# Minibinder variants against a dienelactone hydrolase domain protein

The target was a dienelactone hydrolase domain-containing protein from Alphaproteobacteria, and the binder was a helical minibinder of 91 residues.

Target sequence: MQEEEITIETNDGLLDCRLFINKNKNTPSIIFYMDAPAIREELRIMCRRLCKNGYNVVLPNLFYRVGTEGNYPFNQGSYKTQKKELKKMITTMNNTTNSMITKDTKFILDYIENNFPNNKNIGIVGYCMSGRFVVTCGAIYPEKISAIASFYGVDIFTNKSDSPHLLADKIKGELYLAFAEKDIWVPNKVLEKIKISFSNTYNKVTVETYKGTNHGFAFPSRHSYIEKAAEKHWENLILLFERNLKSLN

Starting binder: MKQTALEFFAENLQDEWEDDSEHPDDELDLDDFDDDQIMELVMKLAVNAEKNGGLSDEEIKEVINFIKEKRPGKNDEDFLQDIKELLEEFK

In silico complex, binder last:
Amino acid sequence: MQEEEITIETNDGLLDCRLFINKNKNTPSIIFYMDAPAIREELRIMCRRLCKNGYNVVLPNLFYRVGTEGNYPFNQGSYKTQKKELKKMITTMNNTTNSMITKDTKFILDYIENNFPNNKNIGIVGYCMSGRFVVTCGAIYPEKISAIASFYGVDIFTNKSDSPHLLADKIKGELYLAFAEKDIWVPNKVLEKIKISFSNTYNKVTVETYKGTNHGFAFPSRHSYIEKAAEKHWENLILLFERNLKSLN
Amino acid sequence: MKQTALEFFAENLQDEWEDDSEHPDDELDLDDFDDDQIMELVMKLAVNAEKNGGLSDEEIKEVINFIKEKRPGKNDEDFLQDIKELLEEFK
């Protein structure tokens, strides 16, 4: 496995990404969409696990317009204990729109097409903040994105005009929407609306709730971490990617 | 049309506890919520307030008083101060 830093030129600037490259030239690619605390070692560890399971992984800095690791408008080391830094992180998250990320994703998909031989079926995964991003991108690029996973994804159903649920019929890839059993960010009322919104689409959709979990259960650094649930999420994510990206036929 | 901060907070609190069955008395009880769950709900309110022009001092006071009233004996002074400080960043 090789890791390297690249820069992708977008219409809005220089998008820094970390690549996790498998030695096998026929390796399919995944784009990993970060949560709100942004680029950090915990995300790199997760991307290495995906790479070791037979994927190239692109980890884009979704906040590249306003900063890079260690130099964001919020302090990545203190946002949990300092209310001002927490607010700055929330502001950065709220200023990052679905449209901005879909535009960025076009350039990432072009990079994959130009640099990796196995590029026809791309997978995407997002956590928390990036739930809205991966669902939207799956709808905007249905010919290229074949597998979409969201874990405790926020704002998949909203009252806004850019709500991802409004694009449900556009998604051709397999959609896996996983949620925590108790999640203040995704109330049961919202979860039921998500289930309805994706229930009559032509693609394969799974909406699943992980028993005994709270928001953030997949991340070891969080108080809500549950090892059994996190390992179940890895199993389901890898199976999703195997059946959609590693076709033997 | 305009939803108050307290109405938003109470609505999201009720949705977190509901399953497929109705509550028999419809009274919201915060005693089943631990400090982390309350803080997460307060953070959700703060995120919503930032999108909608911020919180007023009156709205902050109303939310804090609601938490004190509905979680009797479970709210130490440091916890309520942490909530107040978080909400004040979103004024």
């Amino acid at each position: 496995m090789q890791e390297e830093e690249i820069t992708i030129e977008t219409n809005d600037g220089l998008l820094d990404c970390r690549l996790f490259i498998n030695k096998n030239k026929n390796t399919p690619s995944i784009i990993f969409y970060m949560d709100a605390p942004a680029i950090r070692e915990e995300l790199r560890i997760m991307c290495r696990r995906l790479c070791k399971n037979g994927y190239n992984v692109v980890l884009p800095n979704l906040f590249y317009r306003v900063g890079t690791e260690g130099n964001y408008p919020f302090n990545q080391g203190s946002y949990k204990t300092q209310k001002k830094e927490l607010k700055k992180m929330i502001t950065t998250m709220n200023n990052t729109t679905n449209s901005m990320i879909t535009k960025d994703t076009k350039f990432i998909l072009d990079y994959i097409e130009n640099n990796f031989p196995n590029n026809k079926n791309i997978g995407i995964v997002g956590y928390c903040m990036s739930g809205r991003f991966v669902v939207t991108c799956g709808a905007i690029y249905p010919e290229k994105i074949s597998a979409i996973a969201s874990f405790y994804g926020v704002d998949i159903f909203t009252n806004k005009s850019d709500s991802p649920h409004l694009l449900a019929d556009k998604i051709k890839g397999e959609l896996y929407l996983a949620f925590a059993e108790k999640d203040i960010w995704v109330p049961n009322k919202v979860l039921e609306k998500i289930k309805i919104s994706f229930s009559n689409t032509y693609n394969k959709v799974t909406v699943e709730t992980y028993k005994g979990t709270n928001h953030g259960f997949a991340f070891p650094s969080r108080h809500s971490y549950i090892e059994k649930a996190a390992e179940k999420h890895w199993e389901n994510l890898i199976l999703l990617f195997e059946r959609n990206l590693k076709s033997l036929n | 049309m305009k939803q108050t901060a307290l109405e938003f907070f109470a609505e999201n609190l009720q949705d977190e506890w509901e399953d497929d069955s109705e509550h028999p008395d419809d009274e919201l009880d915060l005693d089943d919520f631990d400090d982390d769950q309350i803080m997460e709900l307060v953070m959700k309110l703060a995120v919503n307030a930032e999108k909608n022009g911020g919180l007023s001092d009156e709205e902050i006071k109303e939310v804090i008083n609601f938490i004190k009233e509905k979680r009797p004996g479970k709210n130490d002074e440091d916890f309520l101060q942490d909530i107040k400080e978080l909400l004040e960043e979103f004024k």

The site on the target had two main parts. A helix presented Lys83, Lys84 and Lys87 beside the hydrophobic Leu86, Ile90 and Met93, and a loop presented Ile184, Trp185 and Pro187, with Lys189 just beyond. All structures and binding effects described here were computed, not measured. Each step made one or two substitutions in the incumbent, the best design up to that point, and was judged against it.

## Contacts with the target's helix and loop

Step 1 made L86D in binder helix 4, where the leucine had rested against target Lys83. Predicted binding after the substitution was greatly reduced, and the starting design stayed. The variant could not be placed reliably on the target, so its contacts were unknown. Loss of a nonpolar partner for the lysine's hydrocarbon stem may have contributed.

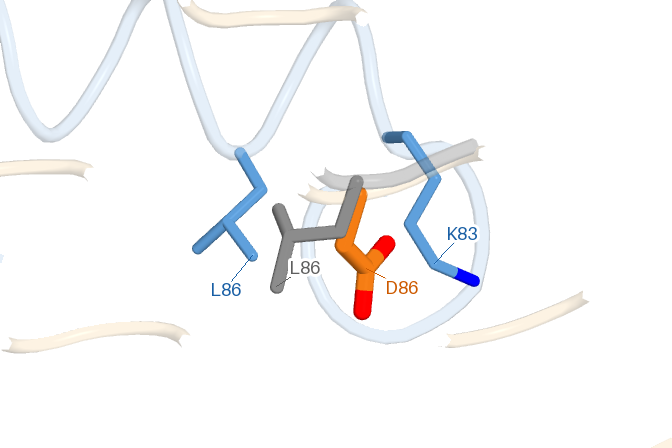
L86D laid onto the earlier design's pose, with the old side chain in gray, the new one in orange, and target Lys83 and Leu86 in blue. Only one of the repeated predictions is pictured each time, with dashes for its possible hydrogen bonds; some don't hold up in repeat predictions, and the text doesn't count them.

Step 2 made E40V in binder helix 2, replacing a glutamate that lay against target Trp185. The mutant was classed as strongly affinity-reducing in the prediction and was dropped. It too lacked a dependable bound arrangement. Valine is short, branches close to the backbone and favors helices less than glutamate, any of which could have mattered.

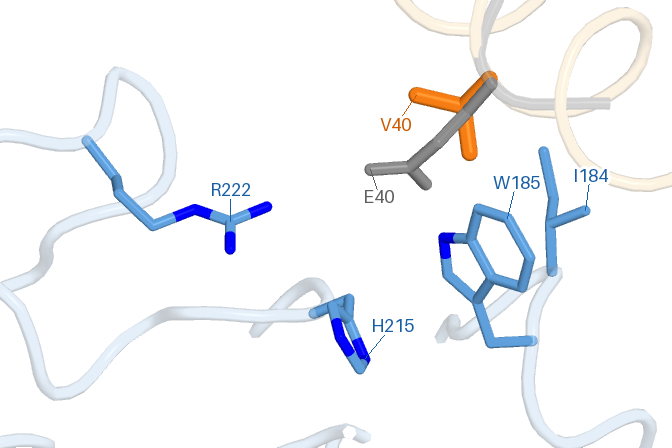
E40V laid onto the earlier design's pose, with target Ile184, Trp185, His215 and Arg222.

Step 3 made D20T in binder helix 1, at an aspartate with no persistent target contact. For this variant, predicted affinity rose sharply, and it became the incumbent. Thr20 made no persistent contact either, but binder Asp19 now met target Asn188 and hydrogen-bonded to its backbone. Meanwhile binder Glu40, Met43 and Val47 lost contact with target Trp185, Ile90 and Met93, respectively. The contacts did not readily explain so large a gain, though removing a charge from a very acidic stretch may have helped the helix settle.

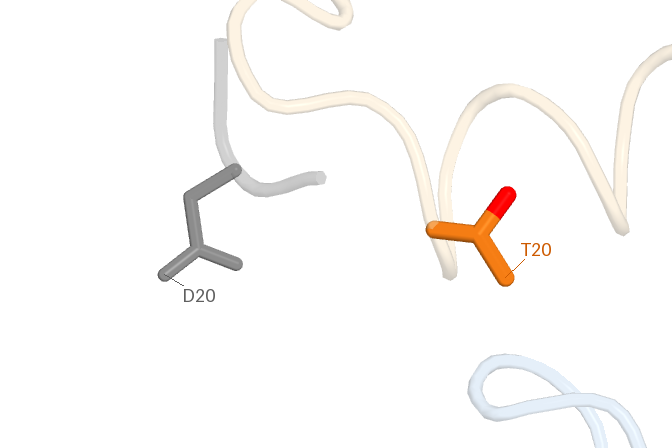
D20T with the old binder laid onto the new pose and no target residue near enough to draw.

Step 4 combined D15L/K44W. Binder Asp15 had touched target Pro187 and formed a salt bridge with Lys189, while binder Lys44 had lain across target Ile184 and Trp185 and hydrogen-bonded to the Ile184 backbone. There was reason to expect much weaker binding, and the pair was discarded. No trustworthy pose emerged. A lost charge pair and the bulk of tryptophan were both plausible causes, but could not be separated.

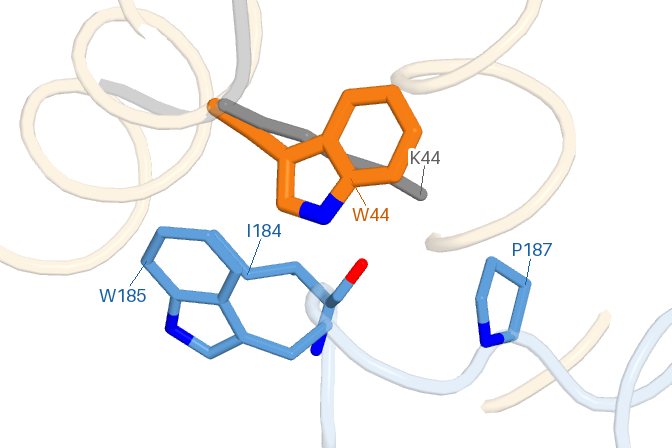
K44W with target Ile184, Trp185 and Pro187.

## Around target Ile184

Step 5 made E16Y, at a binder glutamate that leaned on target Ile184. Modelled binding improved, and the substitution joined D20T in the incumbent. Tyr16 kept that contact and also reached target Lys182, while binder Glu40 and Val47 regained target Trp185 and Met93, respectively. The aromatic ring probably offered the isoleucine and the lysine's stem a broader nonpolar surface.

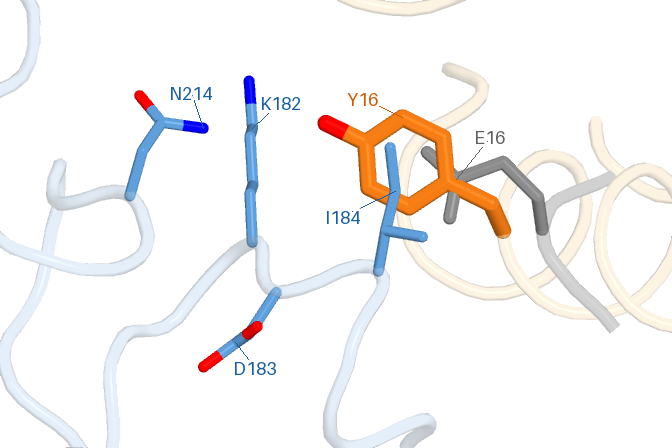
E16Y with target Lys182, Asp183, Ile184 and Asn214.

Step 6 made L41T, replacing a binder leucine that also sat against target Ile184. The prediction classed the mutant as roughly affinity-neutral, and the incumbent stayed. Thr41 only grazed the isoleucine, which suggested that close packing from this position contributed little.

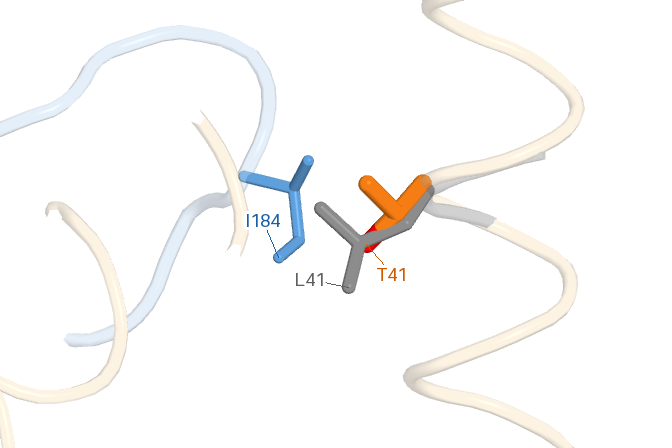
L41T with target Ile184.

Step 7 combined K44F/K51V. Binder Lys44 had held the target loop at Ile184 and Trp185, and binder Lys51 had touched target Asn94 and paired with Asp155. Computed affinity fell steeply relative to the incumbent, so neither was kept. Phe44 preserved the packing without the backbone hydrogen bond, and Val51 gave up the salt bridge and only brushed target Asn94 and Lys160. Losses elsewhere included a salt bridge between binder Glu11 and target Lys189. The missing polar bonds were a likely cause, although this step alone could not divide the blame.

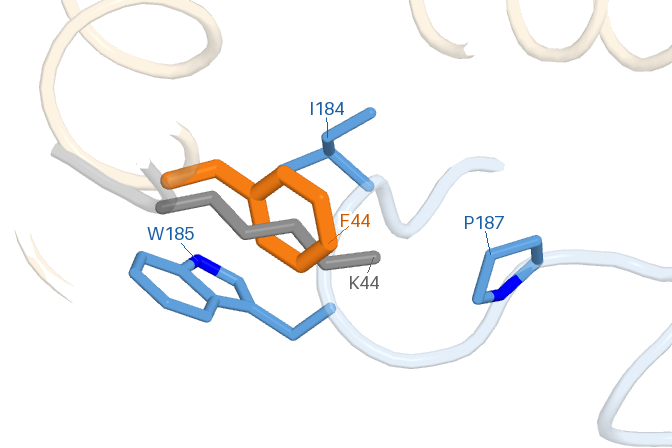
K44F with target Ile184, Trp185 and Pro187.

## Along the target helix

Step 8 combined V47F/D82W. Binder Val47 had nestled among target Ile90, Met93 and Trp185, with a backbone hydrogen bond to Asn94, and binder Asp82 had formed a salt bridge with target Lys83. The pair was expected to weaken binding and was set aside. Phe47 touched target Met93, Asn94 and Trp185 but lost Ile90 and the hydrogen bond. Trp82 lay against target Lys83, whose salt bridge passed to binder Glu85. Either large ring might have disturbed the fit, since binder Asp15 and Glu40 also lost packing on the target loop.

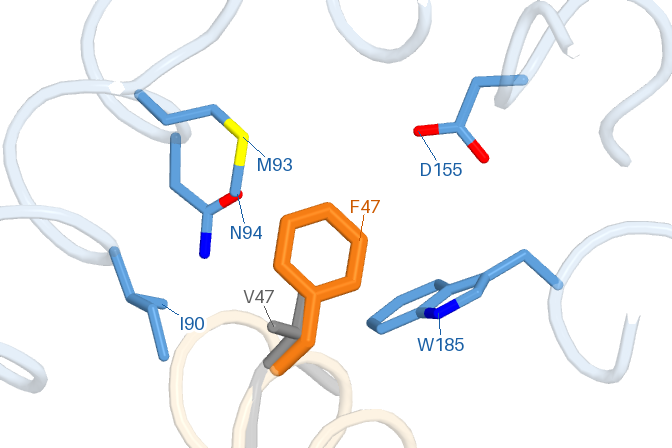
V47F with target Ile90, Met93, Asn94, Asp155 and Trp185.

Step 9 made E89M. Binder Glu89 had stretched along target Lys83, Lys84 and Lys87, with a backbone hydrogen bond to Lys87. Predicted binding was essentially unchanged, and the glutamate stayed. Met89 lay against the same lysines without the hydrogen bond, and binder Glu50 exchanged packing on target Asn94 for a hydrogen bond. Despite the positive surroundings, negative charge at binder position 89 appeared dispensable.

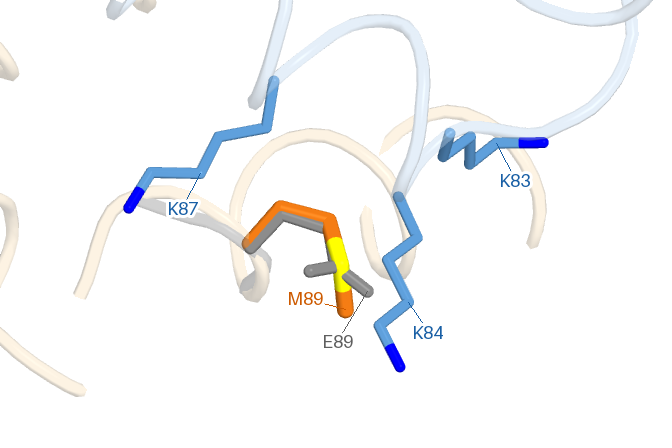
E89M with target Lys83, Lys84 and Lys87.

Step 10 made K51A, shortening the binder lysine that contacted target Asn94 and Asp155. The mutant was computed to be about affinity-neutral and was not adopted. Ala51 had no salt bridge and scarcely reached Asn94. The bridge was probably worth little, as is common for charge pairs exposed to water. This pointed toward K44F as the costlier part of step 7, though valine at position 51 was never tested alone.

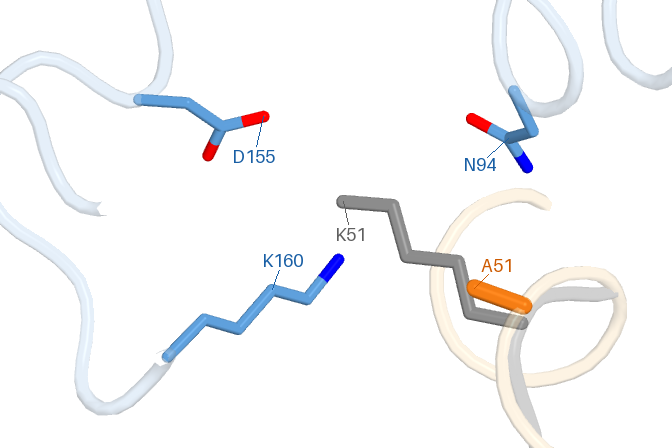
K51A with target Asn94, Asp155 and Lys160.

## The target loop and the lysines of the site

Step 11 combined Q37E/K44V. Binder Gln37 had only skimmed target Ile184, whereas binder Lys44 had bonded to that residue's backbone and packed against it and Trp185. Predicted affinity for the target fell, and the incumbent stood. Glu37 remained peripheral, and Val44 kept the packing but had no side-chain donor for the hydrogen bond. Binder Asp15 and Val47 also lost target Pro187 and Met93, respectively. Position 44 seemed the likelier cause, but the added charge at 37 could not be excluded.

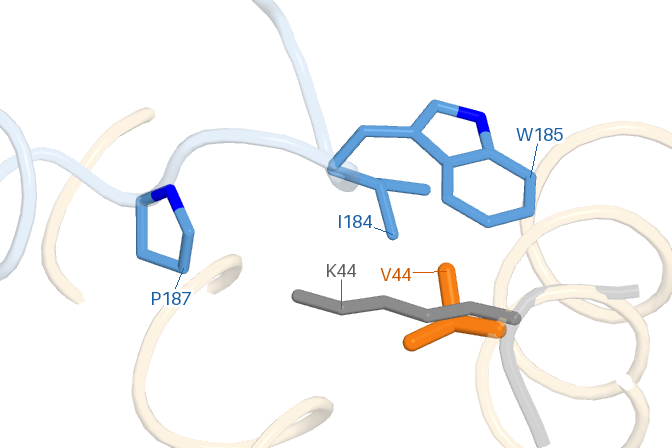
K44V with target Ile184, Trp185 and Pro187.

Step 12 made E89D, taking one methylene from the binder glutamate that spanned target Lys83, Lys84 and Lys87. There was reason to expect weaker binding, and the substitution was rejected. Asp89 kept its packing and backbone hydrogen bond with Lys87 but no longer reached the other lysines. Since the long, uncharged methionine had been tolerated, reach appeared to matter more here than charge.

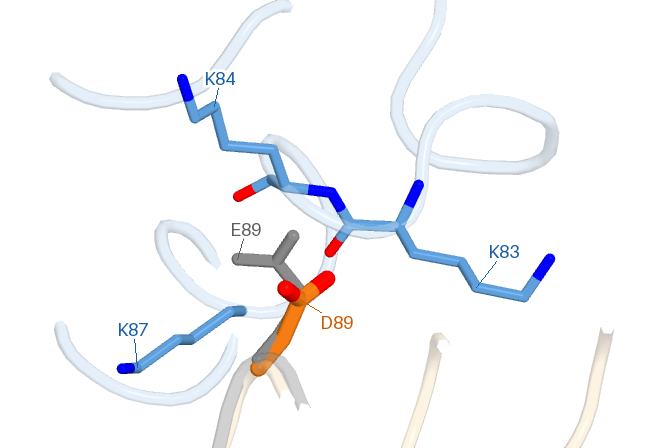
E89D with target Lys83, Lys84 and Lys87.

Step 13 made K44R, at the binder lysine lying across target Ile184 and Trp185. Modelled binding was reduced, and lysine was retained. Arg44 kept the packing and the hydrogen bond to the Ile184 backbone and added target Pro187, while binder Glu40 lost its packing on Trp185. Charge and a hydrogen bond were evidently not enough. The wider guanidinium group may have fitted less well between the loop and neighboring binder residues.

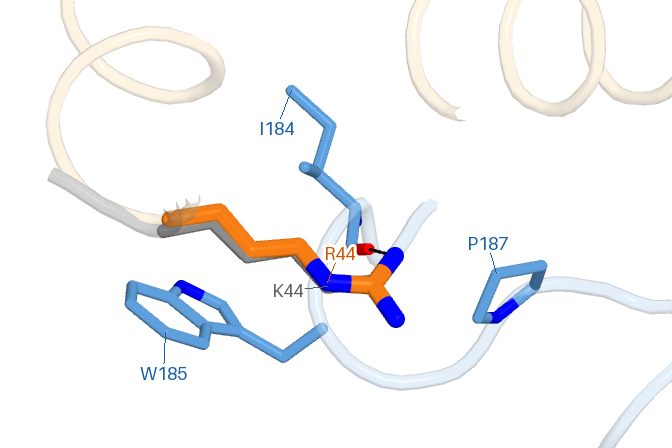
K44R with target Ile184, Trp185 and Pro187.

Step 14 combined E11Q/F90Q. Binder Glu11 had formed a salt bridge with target Lys189, and binder Phe90 had covered target Lys87 and Ile90. The prediction classed this mutant as strongly affinity-reducing, and it went no further. Gln11 hardly met Lys189, and Gln90 kept Lys87 but lost Ile90. Among other shifts, binder Asp15 left target Pro187. The lost charge pair, the lost hydrophobic cover or both could have been responsible.

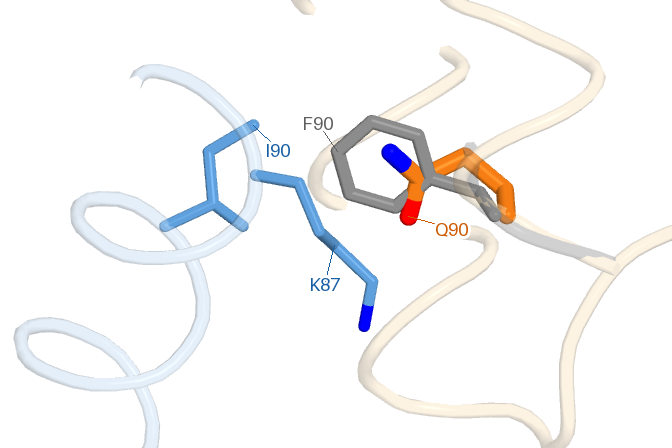
F90Q with target Lys87 and Ile90.

Step 15 made K44T, again replacing the binder lysine that packed on the target loop and bonded to its backbone. For this variant, computed affinity fell far below the incumbent's, and it was discarded. Thr44 touched target Trp185 but lost Ile184, and the binder shifted on the target. Hydrogen bonds from binder Glu40 to target Trp185 and from the binder Val47 backbone to target Asn94 also disappeared. Taken with the other replacements, this suggested that lysine's slender stem and terminal amine together helped to position the binder.

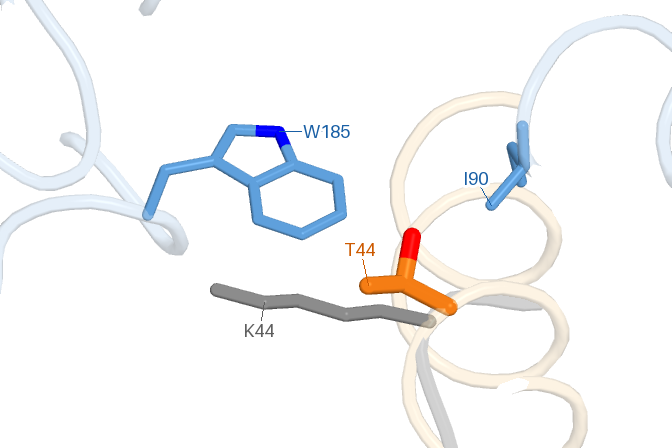
K44T with the old binder laid onto the new pose, beside target Ile90 and Trp185.

## Around target Lys83 and Lys87

Step 16 made L86D, this time in the binder carrying D20T/E16Y, where the leucine still rested on target Lys83. Binding was expected to be weaker, and the leucine stayed. Asp86 packed against Lys83 and formed a salt bridge with it, but binder Asp82 lost its own bridge to that lysine, and binder Glu50 lost packing on target Asn94. The substitution seemed merely to move a charge pair while sacrificing a hydrophobic side chain, consistent with step 1.

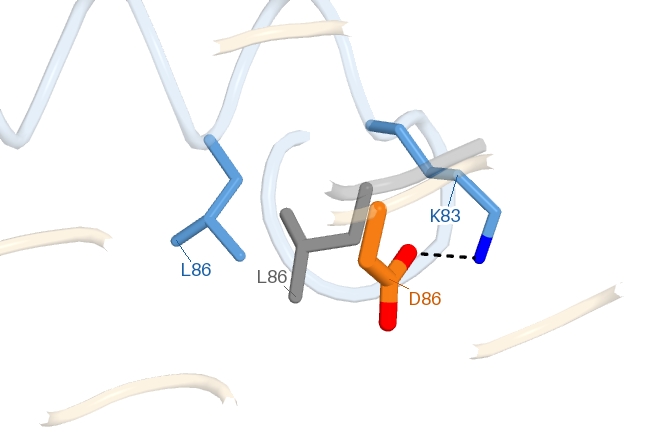
L86D with target Lys83 and Leu86.

Step 17 combined Q37T/E50D. Binder Gln37 had made glancing contact with target Ile184, and binder Glu50 had lain against target Ile90, Thr91 and Asn94, hydrogen-bonding to Thr91. Predicted binding improved, and both substitutions entered the incumbent. Thr37 remained marginal. Asp50 kept the Ile90 and Thr91 interactions and added a salt bridge to target Lys87 and a hydrogen bond to Asn94, while binder Glu89 lost its backbone bond to Lys87. The shorter acid may have sat better among these polar groups, but neither substitution was tested alone.

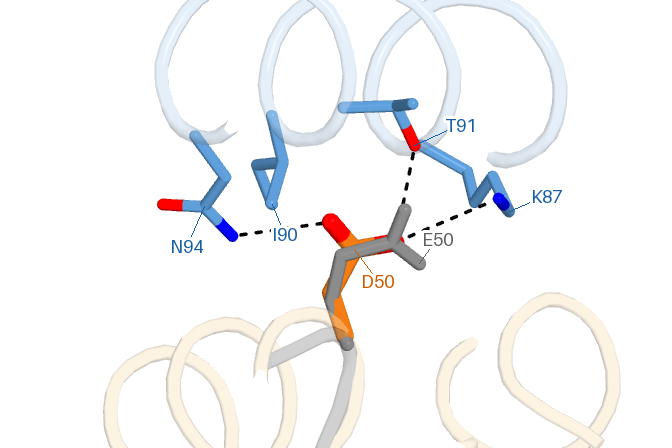
E50D with target Lys87, Ile90, Thr91 and Asn94.

## The interface as a whole

The best design was E16Y/D20T/Q37T/E50D. It had a confidently modelled interface, in which binder Thr20 now touched target Lys182, and its predicted binding was far better than that of the start.

Final binder: MKQTALEFFAENLQDYWEDTSEHPDDELDLDDFDDDTIMELVMKLAVNADKNGGLSDEEIKEVINFIKEKRPGKNDEDFLQDIKELLEEFK

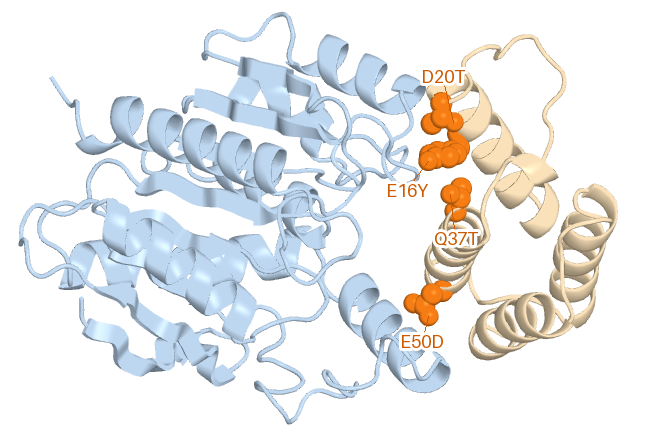
The final complex, with the target in pale blue, the binder in pale orange, and side chains that differ from the start as orange spheres.

At the target loop, the predictions favored lysine at binder position 44, lying across Ile184 and Trp185 and bonding to the backbone. Every variant that replaced it fared worse, even with arginine. On the binder they also preferred glutamate to valine at 40, tyrosine to glutamate at 16, and threonine to aspartate at 20.

Along the target helix, they favored leucine at binder position 86 and a long side chain, charged or not, at 89. Aspartate at 50 was favored in company with threonine at 37. Paired substitutions gave less certain support for keeping the binder's compact Val47, aromatic Phe90, and acids at 11, 15 and 82 opposite target lysines. Binder positions 41 and 51 tolerated smaller residues.

The predictions argued against shortening position 89, tentatively against bulky rings at 44 and 47, and against trading the leucine at 86 for an acid simply because a target lysine lay nearby.